The surface this nanobody covers is a patch of largely hydrophobic strand, bordered by a loop rich in lysine and arginine and by a short helix. It belongs to a peptidase S24 and S26 domain protein from Methylophilaceae. Every structure and outcome here is computed, and none has been checked at the bench.

Target: MNTFHQPAHPKILEVPTLNPLALPRPIYSGKVRAGQSRFPSPAQDYEQAELDLNKRLVRNPPATFFFTVSGDSMIGAGIFEGSTLVVDRSIKAKSTSIVVAMVEGELMVKRLYKRGAVVKLLSDNPAYAPITLTEGQELIIWGVVTYVINAAA

Starting nanobody: QVQLQESGGGLVQAGGSLRLSCAASRSLFFFSSTNWYRQPPGMQRELVATIRFDGSTNYADSVKGRFTISRDRARNTVYLQMNSLKPEDTGVYYCNAGNDKLEDDSTYEYWGQGTQVTVSS

Predicted structure:
Amino acid sequence: MNTFHQPAHPKILEVPTLNPLALPRPIYSGKVRAGQSRFPSPAQDYEQAELDLNKRLVRNPPATFFFTVSGDSMIGAGIFEGSTLVVDRSIKAKSTSIVVAMVEGELMVKRLYKRGAVVKLLSDNPAYAPITLTEGQELIIWGVVTYVINAAA
Amino acid sequence: QVQLQESGGGLVQAGGSLRLSCAASRSLFFFSSTNWYRQPPGMQRELVATIRFDGSTNYADSVKGRFTISRDRARNTVYLQMNSLKPEDTGVYYCNAGNDKLEDDSTYEYWGQGTQVTVSS
């Protein structure tokens, strides 16, 4: 154990339920401004559509996985200890994608930087240095993070 | 490092069967696909069969109906069952594990050392 290392890493937690029941719920069409102390419009003005979270979050069920995050190397991306990641293995990563990747046998959550032959895995936390991939180093990009779910305190 | 080791090759008569194995040093769960390629004598390496992370499979037209790719995740092993073998199936068979998750077609992939299959008439 390294008591001074807490890089963000996922644990395999869950997969989507096959053929889930539809659970549409109202979604407000207007935006709610954080930190404002004025009255919103009447509730009817905001309830114009429905949202089923499974349909939004799980676009490709056979390729979608959920992980719980441990560590703090991605806090700048809103990924904290205990966050749930929605990861889609059917999406190809591009530079700027947040990925679940295995580097030299260690599974981690990082931001991909790719320009030409240069590949780096970046932490969205200035306390952590980039990982620059060199010839002979093992890299497996496992999937692309599409959503982060955080419990509101 | 990811290491892949093939086994199960050898000499077999036409019409016979062989089962190739590919043992991986990392969990197969992490690769997007595991593939079998072959290189016939004097020819370029060609894709024979693919099994993807979701279990879906694809085969070269020349082996459809005769070859079956499968995997055992508990043993970290991918298999190629080769039935009704023909002299044309002769070649070095390579295991390949890959990750094609980059949009710019860059891939990280890993190759075994190969195993010889010789089909006599």

Numbering runs sequentially along each chain, with no antibody scheme. At the start, the binder's CDR1 lies against target Phe65, Met102, Ile140 and Trp142, and its CDR2 reaches target Ala63 and Arg89. CDR3 spans target Leu139 to Ile141, Lys114 and the basic loop from Arg89 to Lys94. Each step makes one or more swaps in the incumbent, the best design so far, and is compared with it.

The first step is Asp105→Trp in CDR3, where the aspartate only grazes target Lys92. Taken alone, this variant is predicted to bind less tightly than the incumbent, so it is dropped. It has no reliable docked position from which to read contacts. A bulky indole may be a poor substitute for a small acid beside a basic loop.

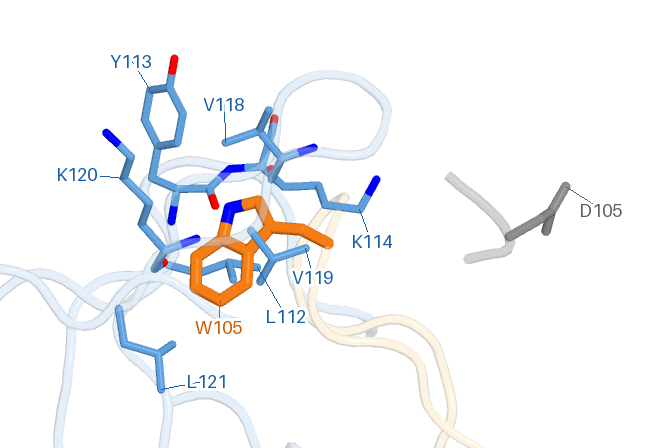
Asp105→Trp laid onto the earlier design's pose near target Leu112, Tyr113 and Lys114, with the old side chain gray, the new one orange and target residues blue. These views use one predicted model apiece and draw its polar contacts as dashes; the description keeps to bonds found in a majority of the models.

Next comes Leu102→Val, at a CDR3 leucine resting against target Lys114 and Ile141. According to the prediction, this makes the binder worse at holding the target, and the leucine stays. The complex no longer settles convincingly. Valine is shorter and branches near the backbone, so it may not reach the same surface.

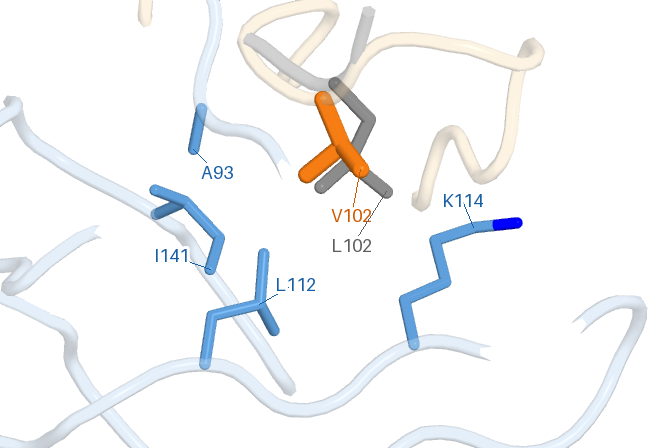
Leu102→Val with target Ala93, Leu112, Lys114 and Ile141.

Asp100→Pro changes another CDR3 acid that just brushes target Lys92. In the model, the swap leaves the binder less sticky toward the target, and it is discarded. The binding mode becomes uncertain. So faint a contact explains little, but proline removes a backbone NH and restricts the loop, which could disturb its neighbours.

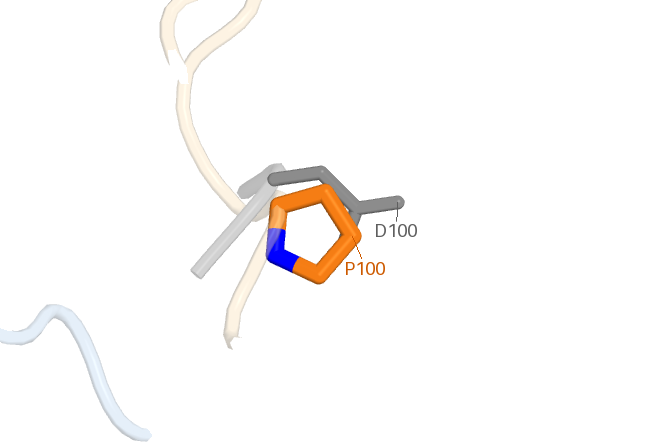
Asp100→Pro, with no target residue close enough to be drawn.

The following step combines Arg26→Trp/Phe30→Met/Ser106→Thr. In the binder, Arg26 forms a salt bridge with target Glu138, Phe30 sits against target Met102, Leu107, Ile140 and Trp142, and Ser106 skims target Lys114. Together, the swaps are expected to loosen binding, so the incumbent stands. There is no trustworthy pose, and the loss cannot be pinned on any one swap.

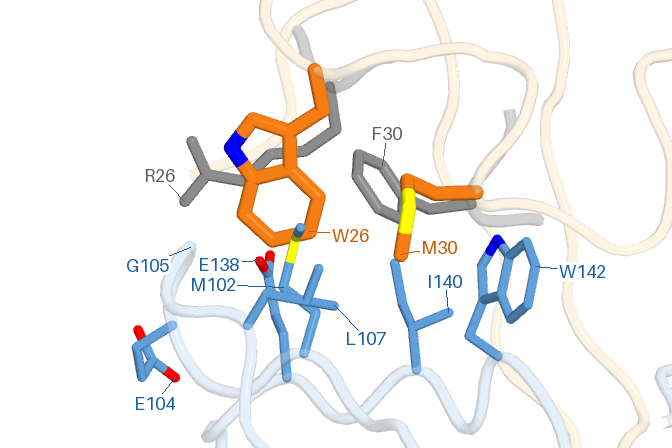
Phe30→Met and Arg26→Trp with target Met102, Leu107, Glu138, Ile140 and Trp142.

Asn99→Phe replaces a CDR3 residue that lies against target Ile140 and Ile141 and hydrogen bonds to the backbone of Ile141. The prediction has this variant holding the target less well, and it is set aside. It finds no convincing placement. Although the neighbours are greasy, the spot probably calls for a compact polar group that can pair with the strand's backbone.

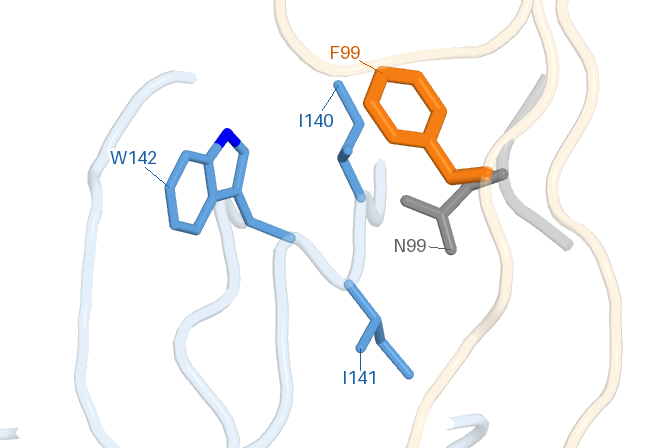
Asn99→Phe laid onto the earlier design's pose beside target Ile140, Ile141 and Trp142.

Phe30→Asn replaces the CDR1 ring that touches target Met102, Leu107, Ile140 and Trp142. As modelled, it makes the binder stickier, and this design becomes the incumbent. The asparagine gives up Leu107 but keeps the other neighbours, hydrogen bonds to Trp142 and makes a backbone hydrogen bond with target Arg89. Binder Phe29 and Phe31 lose backbone hydrogen bonds to target Trp142 and Arg89 respectively, and binder Asn99 slips off target Ile140. The likely lesson is that a well-placed polar group can outweigh extra hydrophobic bulk, even in an oily patch.

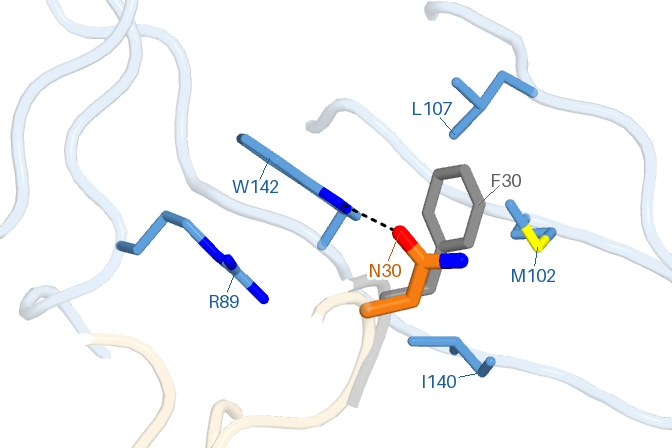
Phe30→Asn with target Arg89, Met102, Leu107, Ile140 and Trp142.

Then comes Asn30→Phe/Lys101→Met/Glu103→Asp. Binder Asn30 has the contacts just described. Binder Lys101 lies against target Ile141 and the like-charged Arg89 and hydrogen bonds to the backbone of target Trp142, while binder Glu103 touches target Lys94. Both CDR3 residues pair backbone to backbone with target Ala93. This variant is predicted to bind less tightly and is not kept. Phe30 regains target Leu107 but loses the asparagine's hydrogen bonds, Met101 packs against target Arg89, Ile141 and Trp142, and Asp103 keeps Ala93 and Lys94. Binder Asp105 also loses a salt bridge to target Lys92. This step alone cannot separate the swaps' effects.

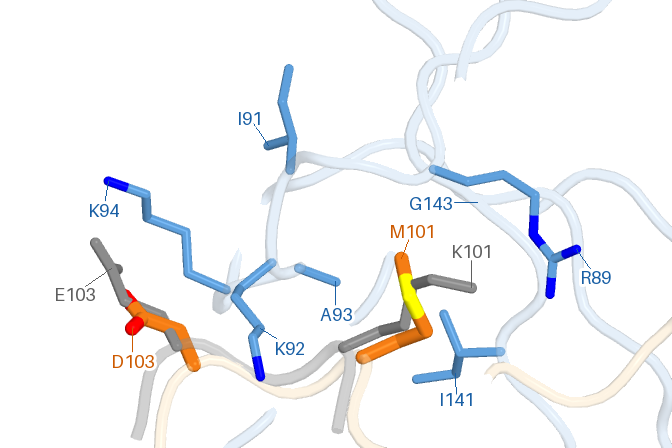
Lys101→Met and Glu103→Asp with target Arg89, Lys92, Ala93, Lys94 and Ile141.

In Phe29→Met/Phe31→Ile/Tyr110→Ser, the binder trades away aromatic rings. Phe29 rests on target Phe65 and Trp142, with a backbone hydrogen bond to Arg89. Phe31 covers target Ile140, and Tyr110 lightly touches target Glu138 and Leu139. According to the prediction, the combination is far worse at holding the target, so the rings stay. No dependable complex emerges. Lost aromatic packing is a plausible cause, though which ring matters most is unknown.

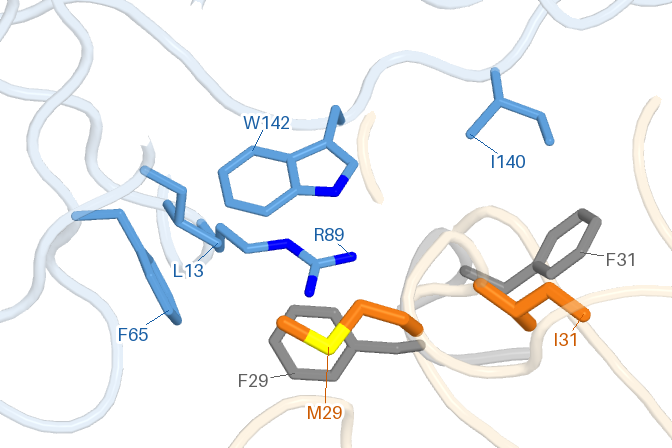
Phe29→Met and Phe31→Ile with target Leu13, Phe65, Arg89, Ile140 and Trp142.

Lys101→Met now appears by itself, at the binder lysine that touches target Arg89 and Ile141 and bonds to the backbones of Ala93 and Trp142. In the model, it renders the binder stickier, and it joins Asn30 in the new incumbent. Methionine loses the Trp142 bond but keeps the packing and the Ala93 pairing. Elsewhere, binder Asn99 returns to target Ile140, Asp100 gains a backbone hydrogen bond with target Lys92, and Ser106 hydrogen bonds to target Lys114. Methionine probably helps by offering lysine's long, unbranched reach without a positive charge next to Arg89.

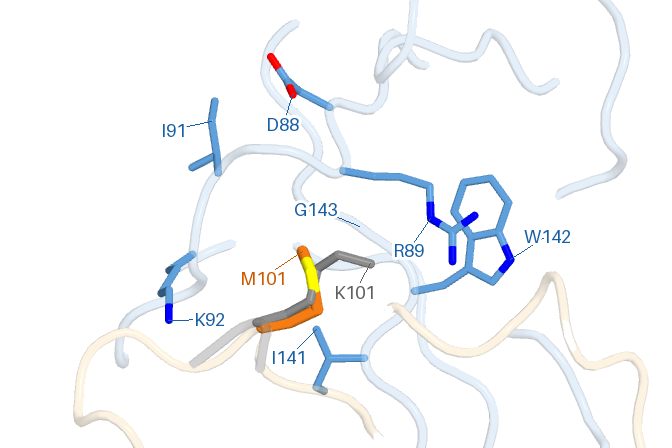
Lys101→Met with target Asp88, Arg89, Lys92, Ile141 and Trp142.

The next combination is Asn30→Phe/Met101→Ile/Glu103→Asp. Going in, binder Asn30 bonds to target Arg89 and Trp142, Met101 lies on target Arg89 and Ile141, and Glu103 contacts target Ala93 and Lys94. Jointly, the swaps are expected to bind far less tightly, and the incumbent remains. Phe30 keeps the backbone bond to Arg89 but loses the bond to Trp142. Ile101 leaves Arg89 and packs on target Ile141, Gly143 and Val144, while Asp103 loses its Ala93 pairing and merely grazes target Lys92. The branched isoleucine may shift the loop, but its share of the loss is not isolated.

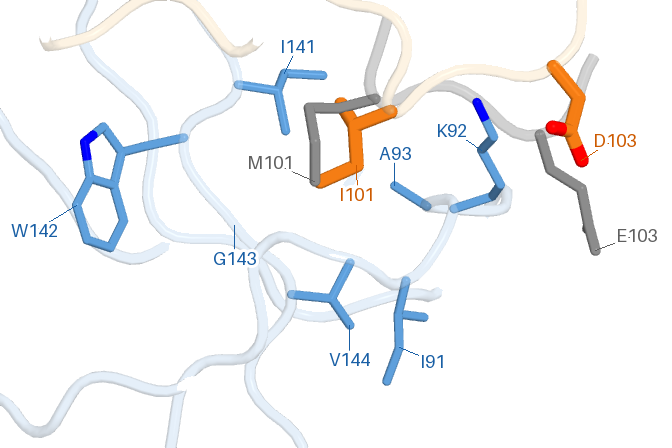
Met101→Ile and Glu103→Asp with target Lys92, Ala93, Ile141, Gly143 and Val144.

Asn30→Phe is then tried singly, replacing the binder residue that touches target Met102 and hydrogen bonds to Arg89 and Trp142. The prediction makes this binder far worse at holding the target, so asparagine is retained. The ring packs on target Met102, Leu107 and Trp142, and binder Phe29 picks up target Leu13, but the asparagine's hydrogen bonds are gone. Those polar links seem worth more than the added packing. This swap could also account for much of the loss in the earlier combinations containing it.

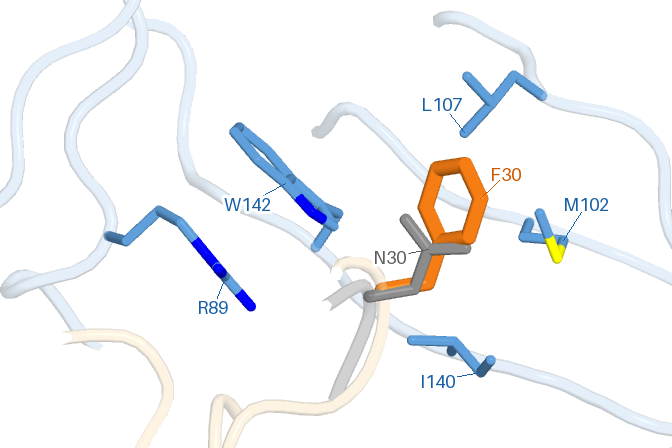
Asn30→Phe with target Arg89, Met102, Leu107, Ile140 and Trp142.

Phe53→Leu/Ser106→Asp/Tyr108→Gly spans CDR2 and CDR3. Binder Phe53 leans on target Ala63 and Arg89, Ser106 hydrogen bonds to target Lys114, and Tyr108 covers target Leu139. As modelled, the variant is much less sticky, and it is dropped. Its placement is too uncertain to read. Removing rings from opposite sides of the interface may cost more than an acid near Lys114 could repay.

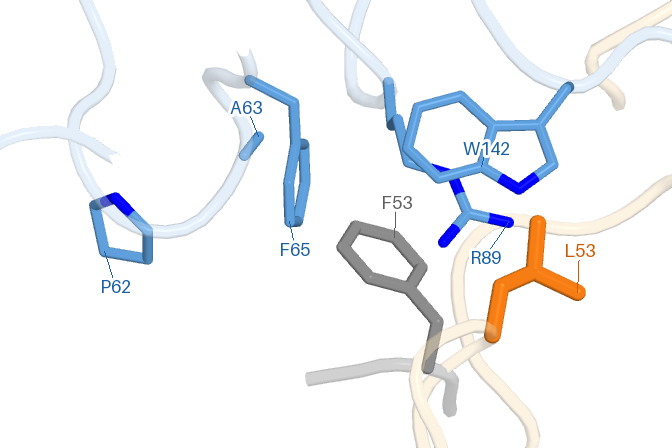
Phe53→Leu with target Pro62, Ala63, Phe65, Arg89 and Trp142.

With Phe31→Met/Asp104→Thr/Tyr108→Ala, the binder changes its ring on target Ile140, its salt bridge to target Lys114 and its ring on target Leu139. This variant is predicted to bind far less tightly than the incumbent, which stays. No credible pose comes out. Both the lost charge pair and the reduced cover over the strand are reasonable suspects.

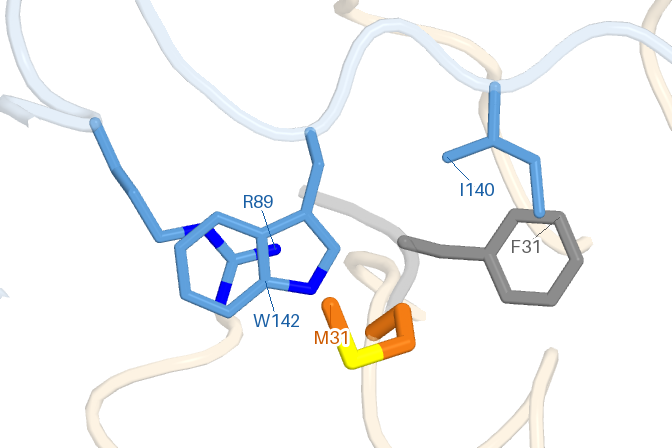
Phe31→Met laid onto the earlier design's pose beside target Arg89, Ile140 and Trp142.

Asn30→Phe/Leu102→Tyr/Ser106→Tyr alters the binder's hydrogen-bonding partner for target Trp142, along with the leucine that packs on target Lys114 and the serine that bonds to it. According to the prediction, the binder holds the target far less well, and the swaps are discarded. The docking is again unreliable. The tyrosines might crowd Lys114, but Asn30→Phe causes a large drop by itself, so little can be concluded about them.

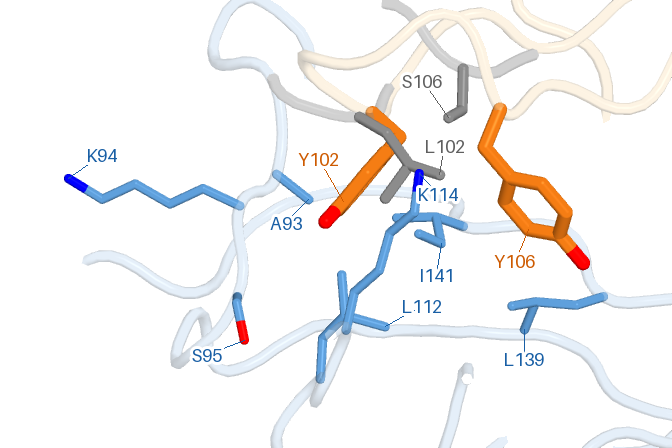
Leu102→Tyr and Ser106→Tyr with target Ala93, Lys94, Leu112, Lys114 and Ile141.

Gly98→Ala/Asn99→Asp/Ser106→Thr lies wholly in CDR3. Binder Gly98 has no steady target contact, Asn99 touches target Ile140 and Ile141 and bonds to the latter's backbone, and Ser106 bonds to target Lys114. In the model, these swaps make the binder stickier, and all are carried into the new incumbent. Ala98 still has no steady contact, and Asp99 and Thr106 repeat their predecessors' interactions, so the contacts do not explain the gain. A stiffer loop or extra negative charge near a basic surface might contribute, but no single swap can be credited.

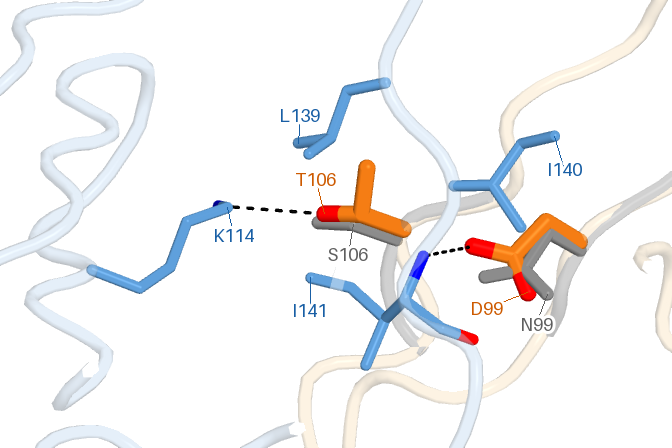
Asn99→Asp and Ser106→Thr with target Lys114, Leu139, Ile140 and Ile141.

Arg26→Tyr changes the CDR1 arginine that touches target Gly105 and forms a salt bridge with target Glu138. Taken alone, this variant is expected to bind about as tightly as the incumbent, which therefore stays. The tyrosine packs on target Met102 and Gly105 and hydrogen bonds to Glu138 and the Gly105 backbone. These contacts appear to make up for the lost salt bridge.

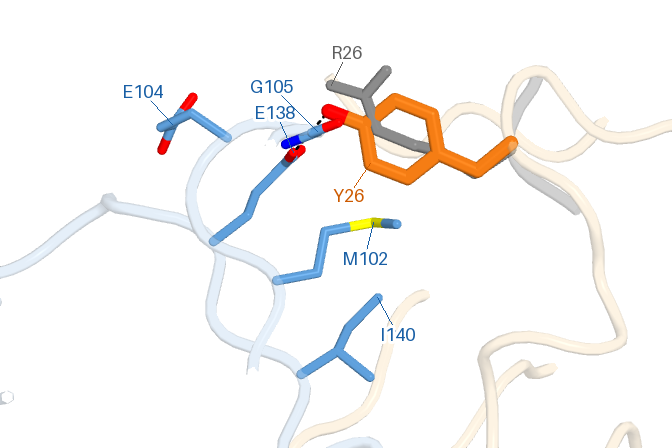
Arg26→Tyr with target Met102, Glu104, Gly105, Glu138 and Ile140.

The best design overall carries Phe30→Asn/Gly98→Ala/Asn99→Asp/Lys101→Met/Ser106→Thr. It is predicted to bind far better than the starting nanobody, although confidence in its modelled interface is only moderate.

Final nanobody: QVQLQESGGGLVQAGGSLRLSCAASRSLFNFSSTNWYRQPPGMQRELVATIRFDGSTNYADSVKGRFTISRDRARNTVYLQMNSLKPEDTGVYYCNAADDMLEDDTTYEYWGQGTQVTVSS

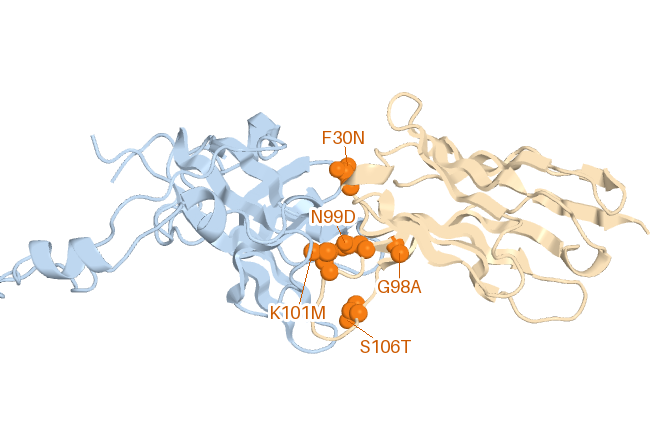
The whole final complex, with the target pale blue, the binder pale orange and the side chains that differ from the start as orange spheres.

For this target, the predictions favor hydrophobic cover interspersed with well-placed hydrogen bonds. The clearest preferences are asparagine at binder position 30, bonding to target Trp142 and Arg89, and a neutral, unbranched methionine at 101, lying against target Arg89 and Ile141. Binder position 99 suits a small polar residue that can bond to the target's Ile141 backbone, and 102 prefers leucine to valine beside target Lys114. Binder position 26 accepts either arginine or tyrosine facing target Glu138.

The evidence is looser for the binder's rings at 29, 31, 53 and 108, its acids at 103 and 104, and its small hydroxyl side chain at 106, because these changed only in combinations. They are worth keeping, with the rings covering the target's strands and helix and the polar residues meeting Lys94 and Lys114. On the binder, the predictions argue against phenylalanine at 30 or 99, proline at 100, a positive charge at 101, tryptophan at 105, and removing several aromatic contacts at once.